Designing a nanobody against a Stage 0 sporulation protein A homolog

The target was the Stage 0 sporulation protein A homolog from Clostridia bacterium.

Target sequence: MEKARVLIVDDQEGVRQLLQETCLLLGYEAMTAKSGLEALDLVQKHNFQIALVDMKMPGLNGLSTTERLLATGKHLNIIVMSGFCDGESEISELSSHLEIAAVMKKPFDLEELKVVLEKNISK

Starting nanobody, numbered sequentially along the chain: QVQLQESGGGLVQAGGSLRLSCAASGSIFDYLIMGWYRQAPGKQRELVAVISPALIGYADSVKGRFTISRDNAKNTVYLQMDSLRPEDTAVYYCNARIRDEYFEQYWGQGTQVTVSS

All structures and binding outcomes described here were computed rather than measured.

In round 1, the variant with serine in place of the binder's Asp100, in CDR3, gained predicted affinity. Both side chains only grazed the target's Pro107, although binder Ser52 gained a contact with target Leu110. The local contacts did not explain the improvement. This design became the incumbent, the best so far and the basis for further substitutions.

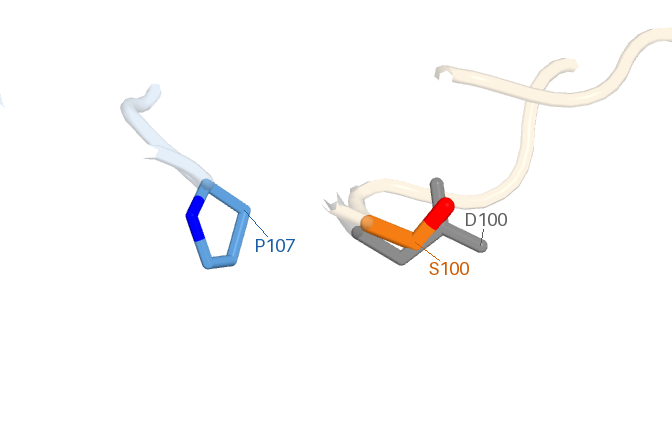
Serine (orange) in place of the binder's Asp100 (gray), with target Pro107 (blue). Each close-up shows one of several predicted models, with close polar atoms joined by dashes; the description keeps to bonds found in a majority of the models.

Round 2 put lysine in place of Arg97 and methionine in place of Arg99, and predicted binding was enhanced. Lys97 stayed against target Leu18 but gave up arginine's salt bridge to Glu21 and hydrogen bond to the Gly14 backbone. Position 99 lost its salt bridge to target Asp109, kept Phe108 and reached Val15, Leu18 and Leu19. Covering this hydrophobic patch may have outweighed the lost polar bonds, though neither substitution was tested alone. Both were carried forward.

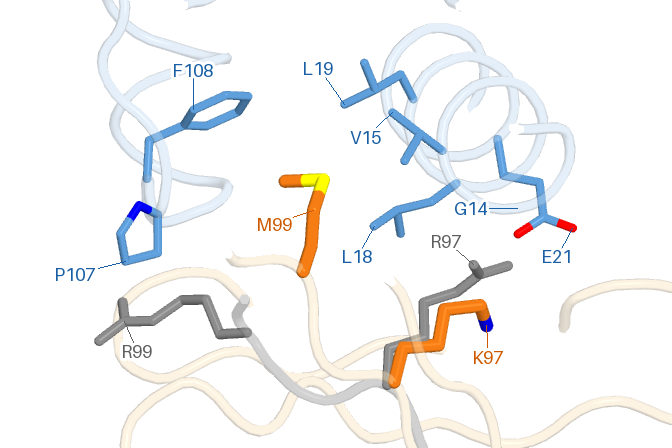
Lysine and methionine in place of Arg97 and Arg99, with target Val15, Leu18, Leu19, Glu21 and Phe108.

In round 3, arginine in place of the binder's Ser52 was expected to lower affinity sharply. This CDR2 serine had hydrogen-bonded to target Asp109 and rested against Leu110, whereas the variant could not be placed reliably. Arginine was probably too large for the site, despite the acidic residues nearby, and serine stayed.

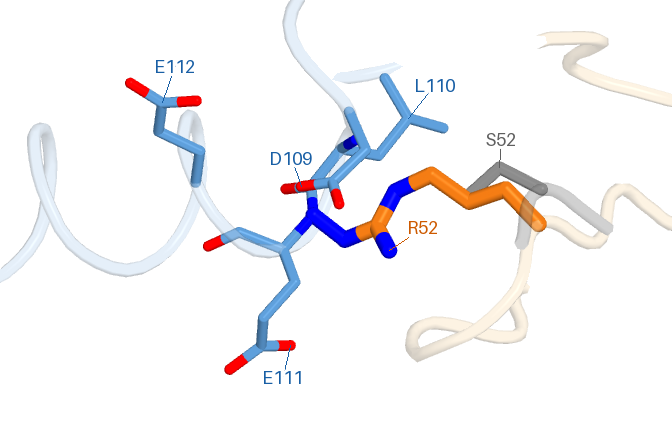
Arginine in place of Ser52, with target Asp109, Leu110, Glu111 and Glu112.

Round 4 combined valine in place of Ile33, alanine in place of Leu55, arginine in place of Tyr58 and tyrosine in place of Phe103; the prediction was severely impaired binding. In the incumbent, Ile33 and Leu55 both met target Leu110, Tyr58 brushed target Leu25, and Phe103 lay on target Gly14 and Val15. No dependable binding arrangement emerged, so blame could not be apportioned, and the set was dropped.

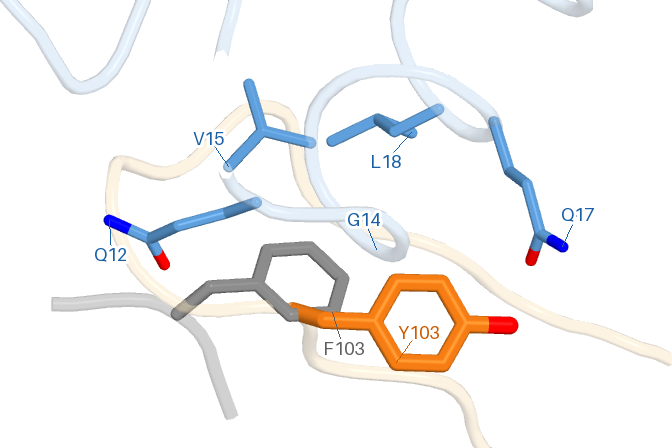
Tyrosine in place of Phe103, with target Gln12, Gly14, Val15, Gln17 and Leu18.

Round 5 tested tyrosine in place of Phe103 alone, and the computed verdict was strongly detrimental. The phenyl ring had covered Gly14 and Val15 on a target helix, and one added hydroxyl left the binder's placement uncertain. That hydroxyl may have lacked room or a polar partner. This substitution could have sufficed to sink round 4, and the incumbent stood.

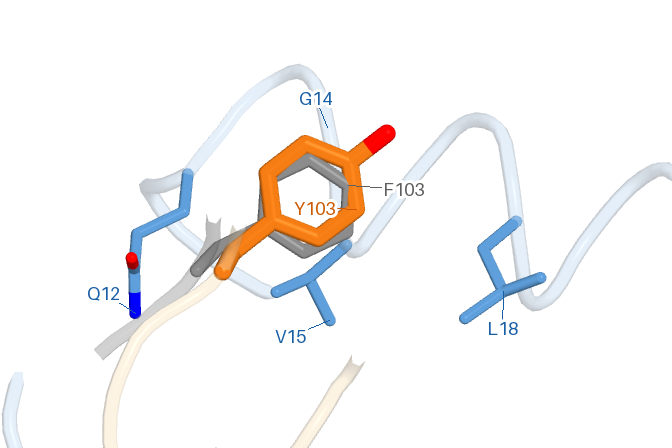
Tyrosine in place of Phe103, with target Gln12, Gly14, Val15 and Leu18.

In round 6, the variant with valine in place of Tyr31, isoleucine in place of Ser52, glutamine in place of Leu55 and tryptophan in place of Phe103 lost much of its predicted affinity. It had no trustworthy pose and was discarded. Isoleucine could not supply serine's side-chain hydrogen bond to target Asp109, but disturbed packing at target Pro107, Leu110 or Val15 was also plausible.

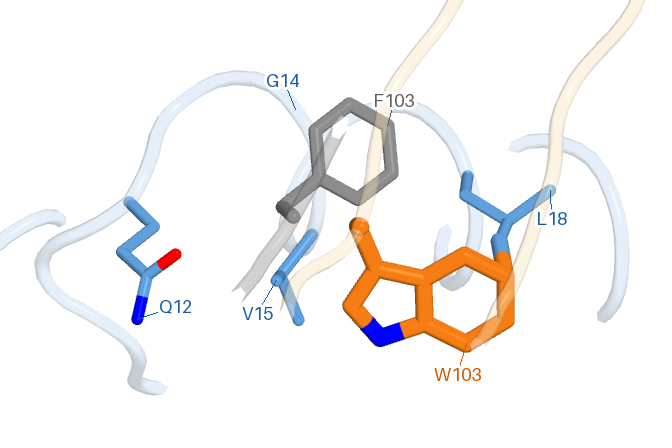
Tryptophan in place of Phe103, with target Gln12, Gly14, Val15 and Leu18.

Round 7 introduced tryptophan in place of Tyr31, asparagine in place of Tyr58, leucine in place of Ser100 and aspartate in place of Phe103, after which modelled binding was greatly reduced. The complex was too uncertain to read. Putting a charge where a ring had covered target Gly14 and Val15 was one likely cost, though it was not isolated. Nothing was kept.

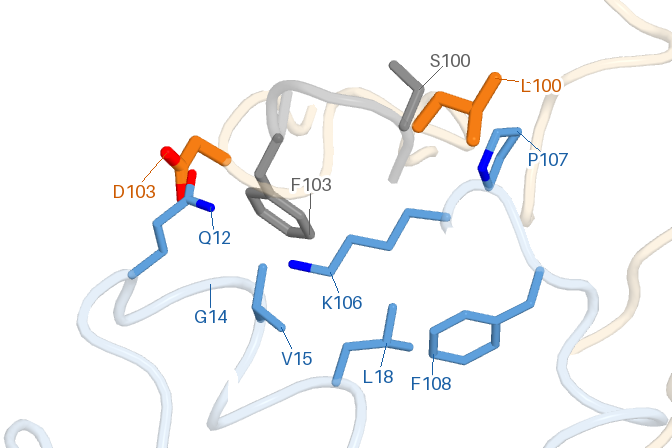
Leucine and aspartate in place of Ser100 and Phe103, overlaid on the incumbent's pose, with target Gly14, Val15, Lys106 and Pro107.

In round 8, arginine in place of Gly57, threonine in place of Lys97, proline in place of Ser100 and tryptophan in place of Phe103 were together expected to lower affinity steeply. No convincing complex resulted, and the incumbent remained. Threonine might have fallen short of target Leu18, which lysine had reached, while proline or the larger ring might have distorted CDR3.

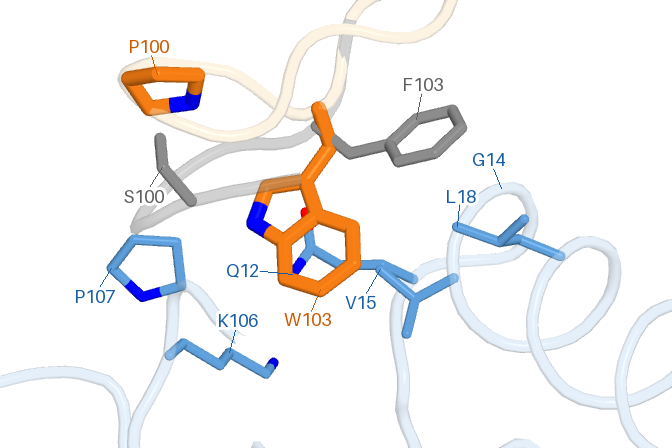
Proline and tryptophan in place of Ser100 and Phe103, overlaid on the incumbent's pose, with target Gly14, Val15, Leu18 and Pro107.

For round 9, with phenylalanine in place of Tyr31, arginine in place of Leu55, phenylalanine in place of Tyr58 and aspartate in place of Ser100, the prediction was heavily impaired binding. The pose was unresolved and the set rejected. Aspartate reversed the substitution from round 1, and arginine put a charge where leucine had met target Leu110, Glu111 and Lys114; either could have contributed.

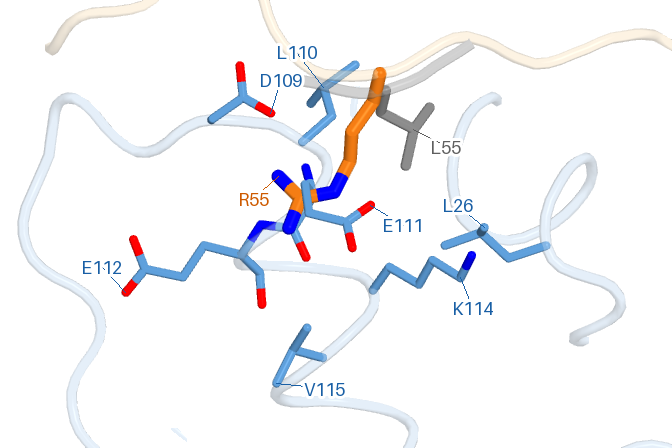
Arginine in place of Leu55, overlaid on the incumbent's pose, with target Leu110, Glu111 and Lys114.

Round 10 tried lysine in place of Tyr31, in CDR1, and it was computed to be highly detrimental. Tyrosine had leaned on target Pro107, while the lysine variant found no reliable position. Aromatic rings stack well on proline, which a flexible, charged chain probably could not imitate. Tyr31 was retained.

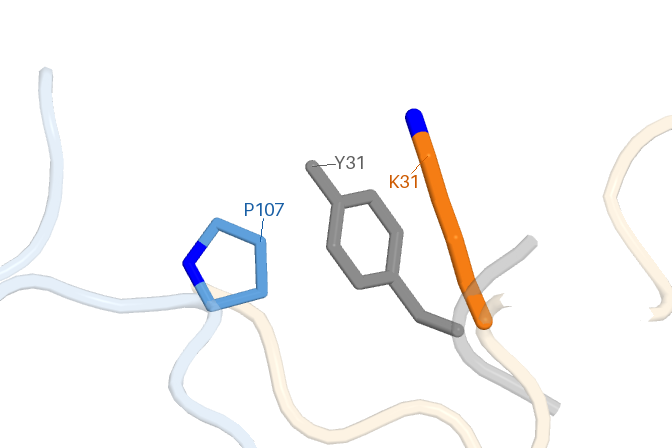
Lysine in place of Tyr31, with target Pro107.

In round 11, the variant with asparagine in place of Pro53, leucine in place of Gly57, phenylalanine in place of Met99 and tyrosine in place of Ser100 gained predicted affinity. Asn53 made a backbone hydrogen bond to target Asp109, where proline had only packed. Leu57 engaged target Leu25 and Leu26, whereas glycine had merely skimmed Leu25. Phe99 occupied the same hydrophobic patch as methionine, and Tyr100 extended onto target Phe84 and Pro107. Broader nonpolar coverage probably helped, but no single substitution could take the credit. All four entered the new incumbent.

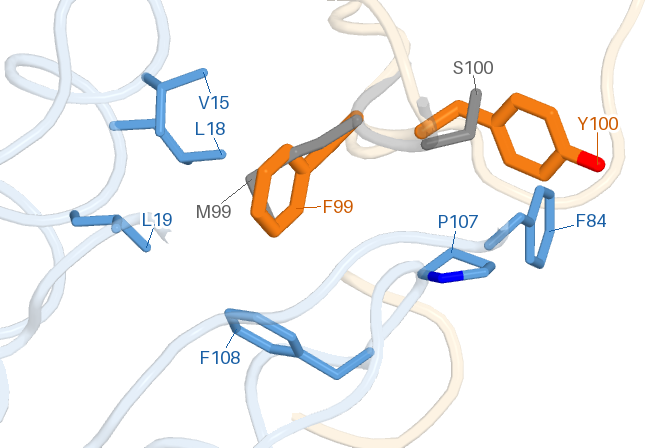
Phenylalanine and tyrosine in place of Met99 and Ser100, with target Val15, Leu18, Leu19, Phe84, Pro107 and Phe108.

With isoleucine in place of Tyr31 in round 12, predicted binding was greatly reduced. Isoleucine held no consistent contact with Pro107 or any other target residue, and binder Phe99 lost target Leu19. As with lysine, the missing ring seemed to matter, since hydrophobicity alone was not enough. The incumbent stayed.

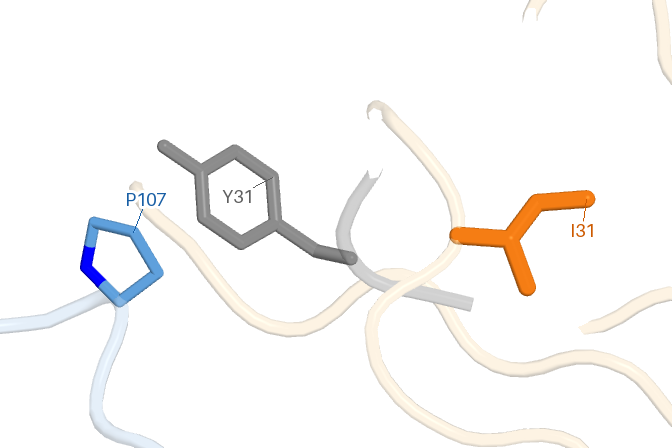
Isoleucine in place of Tyr31, with target Pro107.

In round 13, phenylalanine in place of Tyr31 and leucine in place of Phe103 were expected to lower affinity. Phe31 touched target Phe108 and Asp109 as well as Pro107, and Leu103 kept target Gly14, Val15 and Leu18. However, binder Phe99 lost target Leu19, and binder Tyr100 and Glu101 stopped packing against target Phe84. Those indirect losses may have explained the decline, and the pair was dropped.

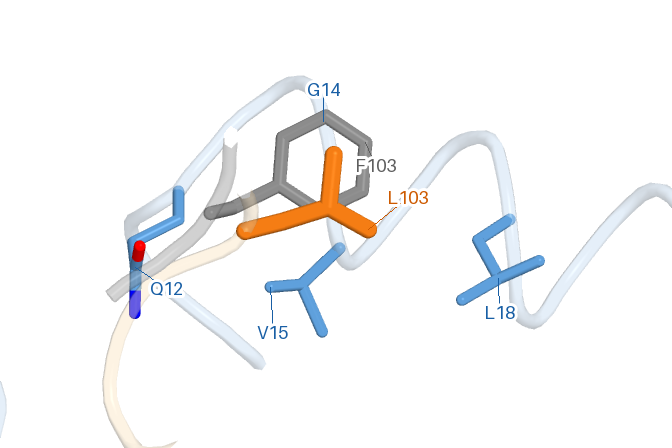
Leucine in place of Phe103, with target Gln12, Gly14, Val15 and Leu18.

For phenylalanine in place of Tyr100 and isoleucine in place of Phe103, round 14 predicted badly impaired binding. Ile103 kept the same partners, but Phe100 left target Phe84 and only grazed Lys106 and Pro107. Binder Ala54 also lost its backbone hydrogen bond to target Asp109, while binder Lys97 and Phe99 lost target Leu18 and Leu19 respectively. This suggested a general loosening, and neither substitution was kept.

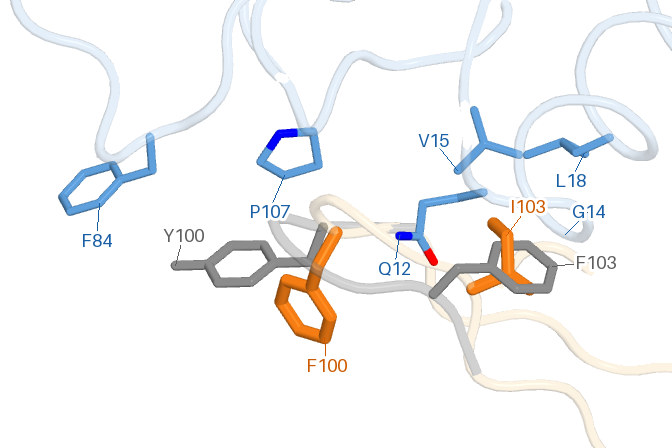
Phenylalanine and isoleucine in place of Tyr100 and Phe103, with target Gly14, Val15, Leu18, Phe84 and Pro107.

Round 15 assessed tryptophan in place of Tyr31, phenylalanine in place of Leu55, tyrosine in place of Lys97 and histidine in place of Tyr100; the computed verdict was strongly detrimental. The first three kept their partners, and Phe55 added target Lys114, but His100 lost target Phe84. Binder Asn53 and Ala54 lost their backbone hydrogen bonds to target Asp109, although Asn53 formed another bond to it. The bulkier rings may have displaced CDR2. The incumbent was unchanged.

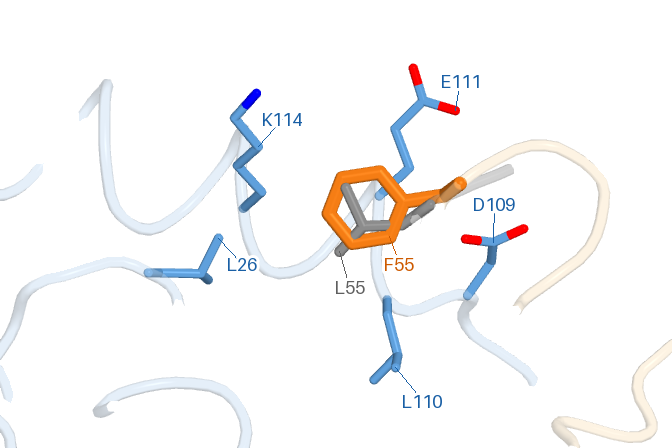
Phenylalanine in place of Leu55, with target Asp109, Leu110, Glu111 and Lys114.

In round 16, the variant with leucine in place of Tyr102 lost predicted affinity and was set aside. Either side chain made only glancing contact with target Gln12, and binder Phe103 even gained a backbone hydrogen bond to that residue, so the contacts did not account for the loss.

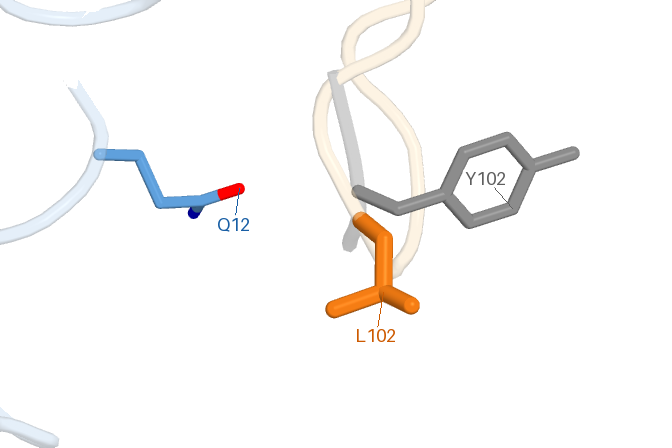
Leucine in place of Tyr102, with target Gln12.

The best design overall came from round 11 and was predicted to bind far better than the starting nanobody, with a confidently modelled interface. It differed from the start by carrying Asn53, Leu57, Lys97, Phe99 and Tyr100.

Final sequence: QVQLQESGGGLVQAGGSLRLSCAASGSIFDYLIMGWYRQAPGKQRELVAVISNALILYADSVKGRFTISRDNAKNTVYLQMDSLRPEDTAVYYCNAKIFYEYFEQYWGQGTQVTVSS

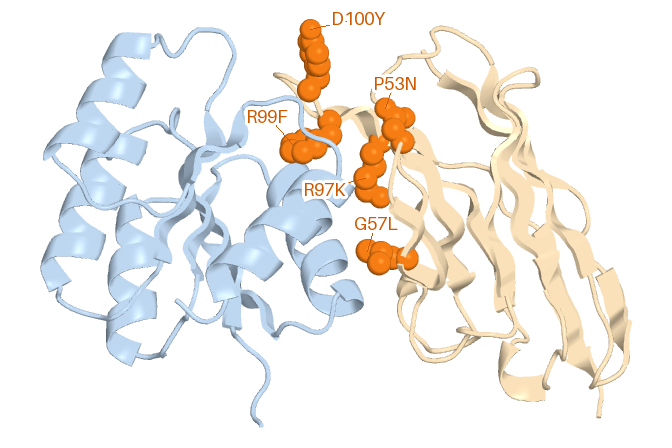
The final complex, with the target pale blue, the binder pale orange and side chains that differ from the start as orange spheres.

The predictions favored a binder that covered the target's nonpolar surface. In CDR3, that meant a hydrophobic residue at 99 against target Val15, Leu18, Leu19 and Phe108, tyrosine at 100 spanning target Phe84 and Pro107, and phenylalanine at 103 over target Gly14, Val15 and Leu18. Binder Tyr31 supplied a ring for target Pro107, binder Ile33 and Leu55 covered target Leu110, and binder Leu57 reached target Leu25 and Leu26. Support for the new residues came only from grouped substitutions.

The favored polar anchors were hydrogen bonds to target Asp109, from the binder's small Ser52 and its backbone at 53 and 54, and to target Glu21, from the binder's framework Tyr37, which was never varied. Single substitutions argued against arginine at 52, lysine or isoleucine at 31, leucine at 102 and tyrosine at 103. Every design that replaced Phe103 was predicted to bind less well, so the predictions favored leaving that ring in place.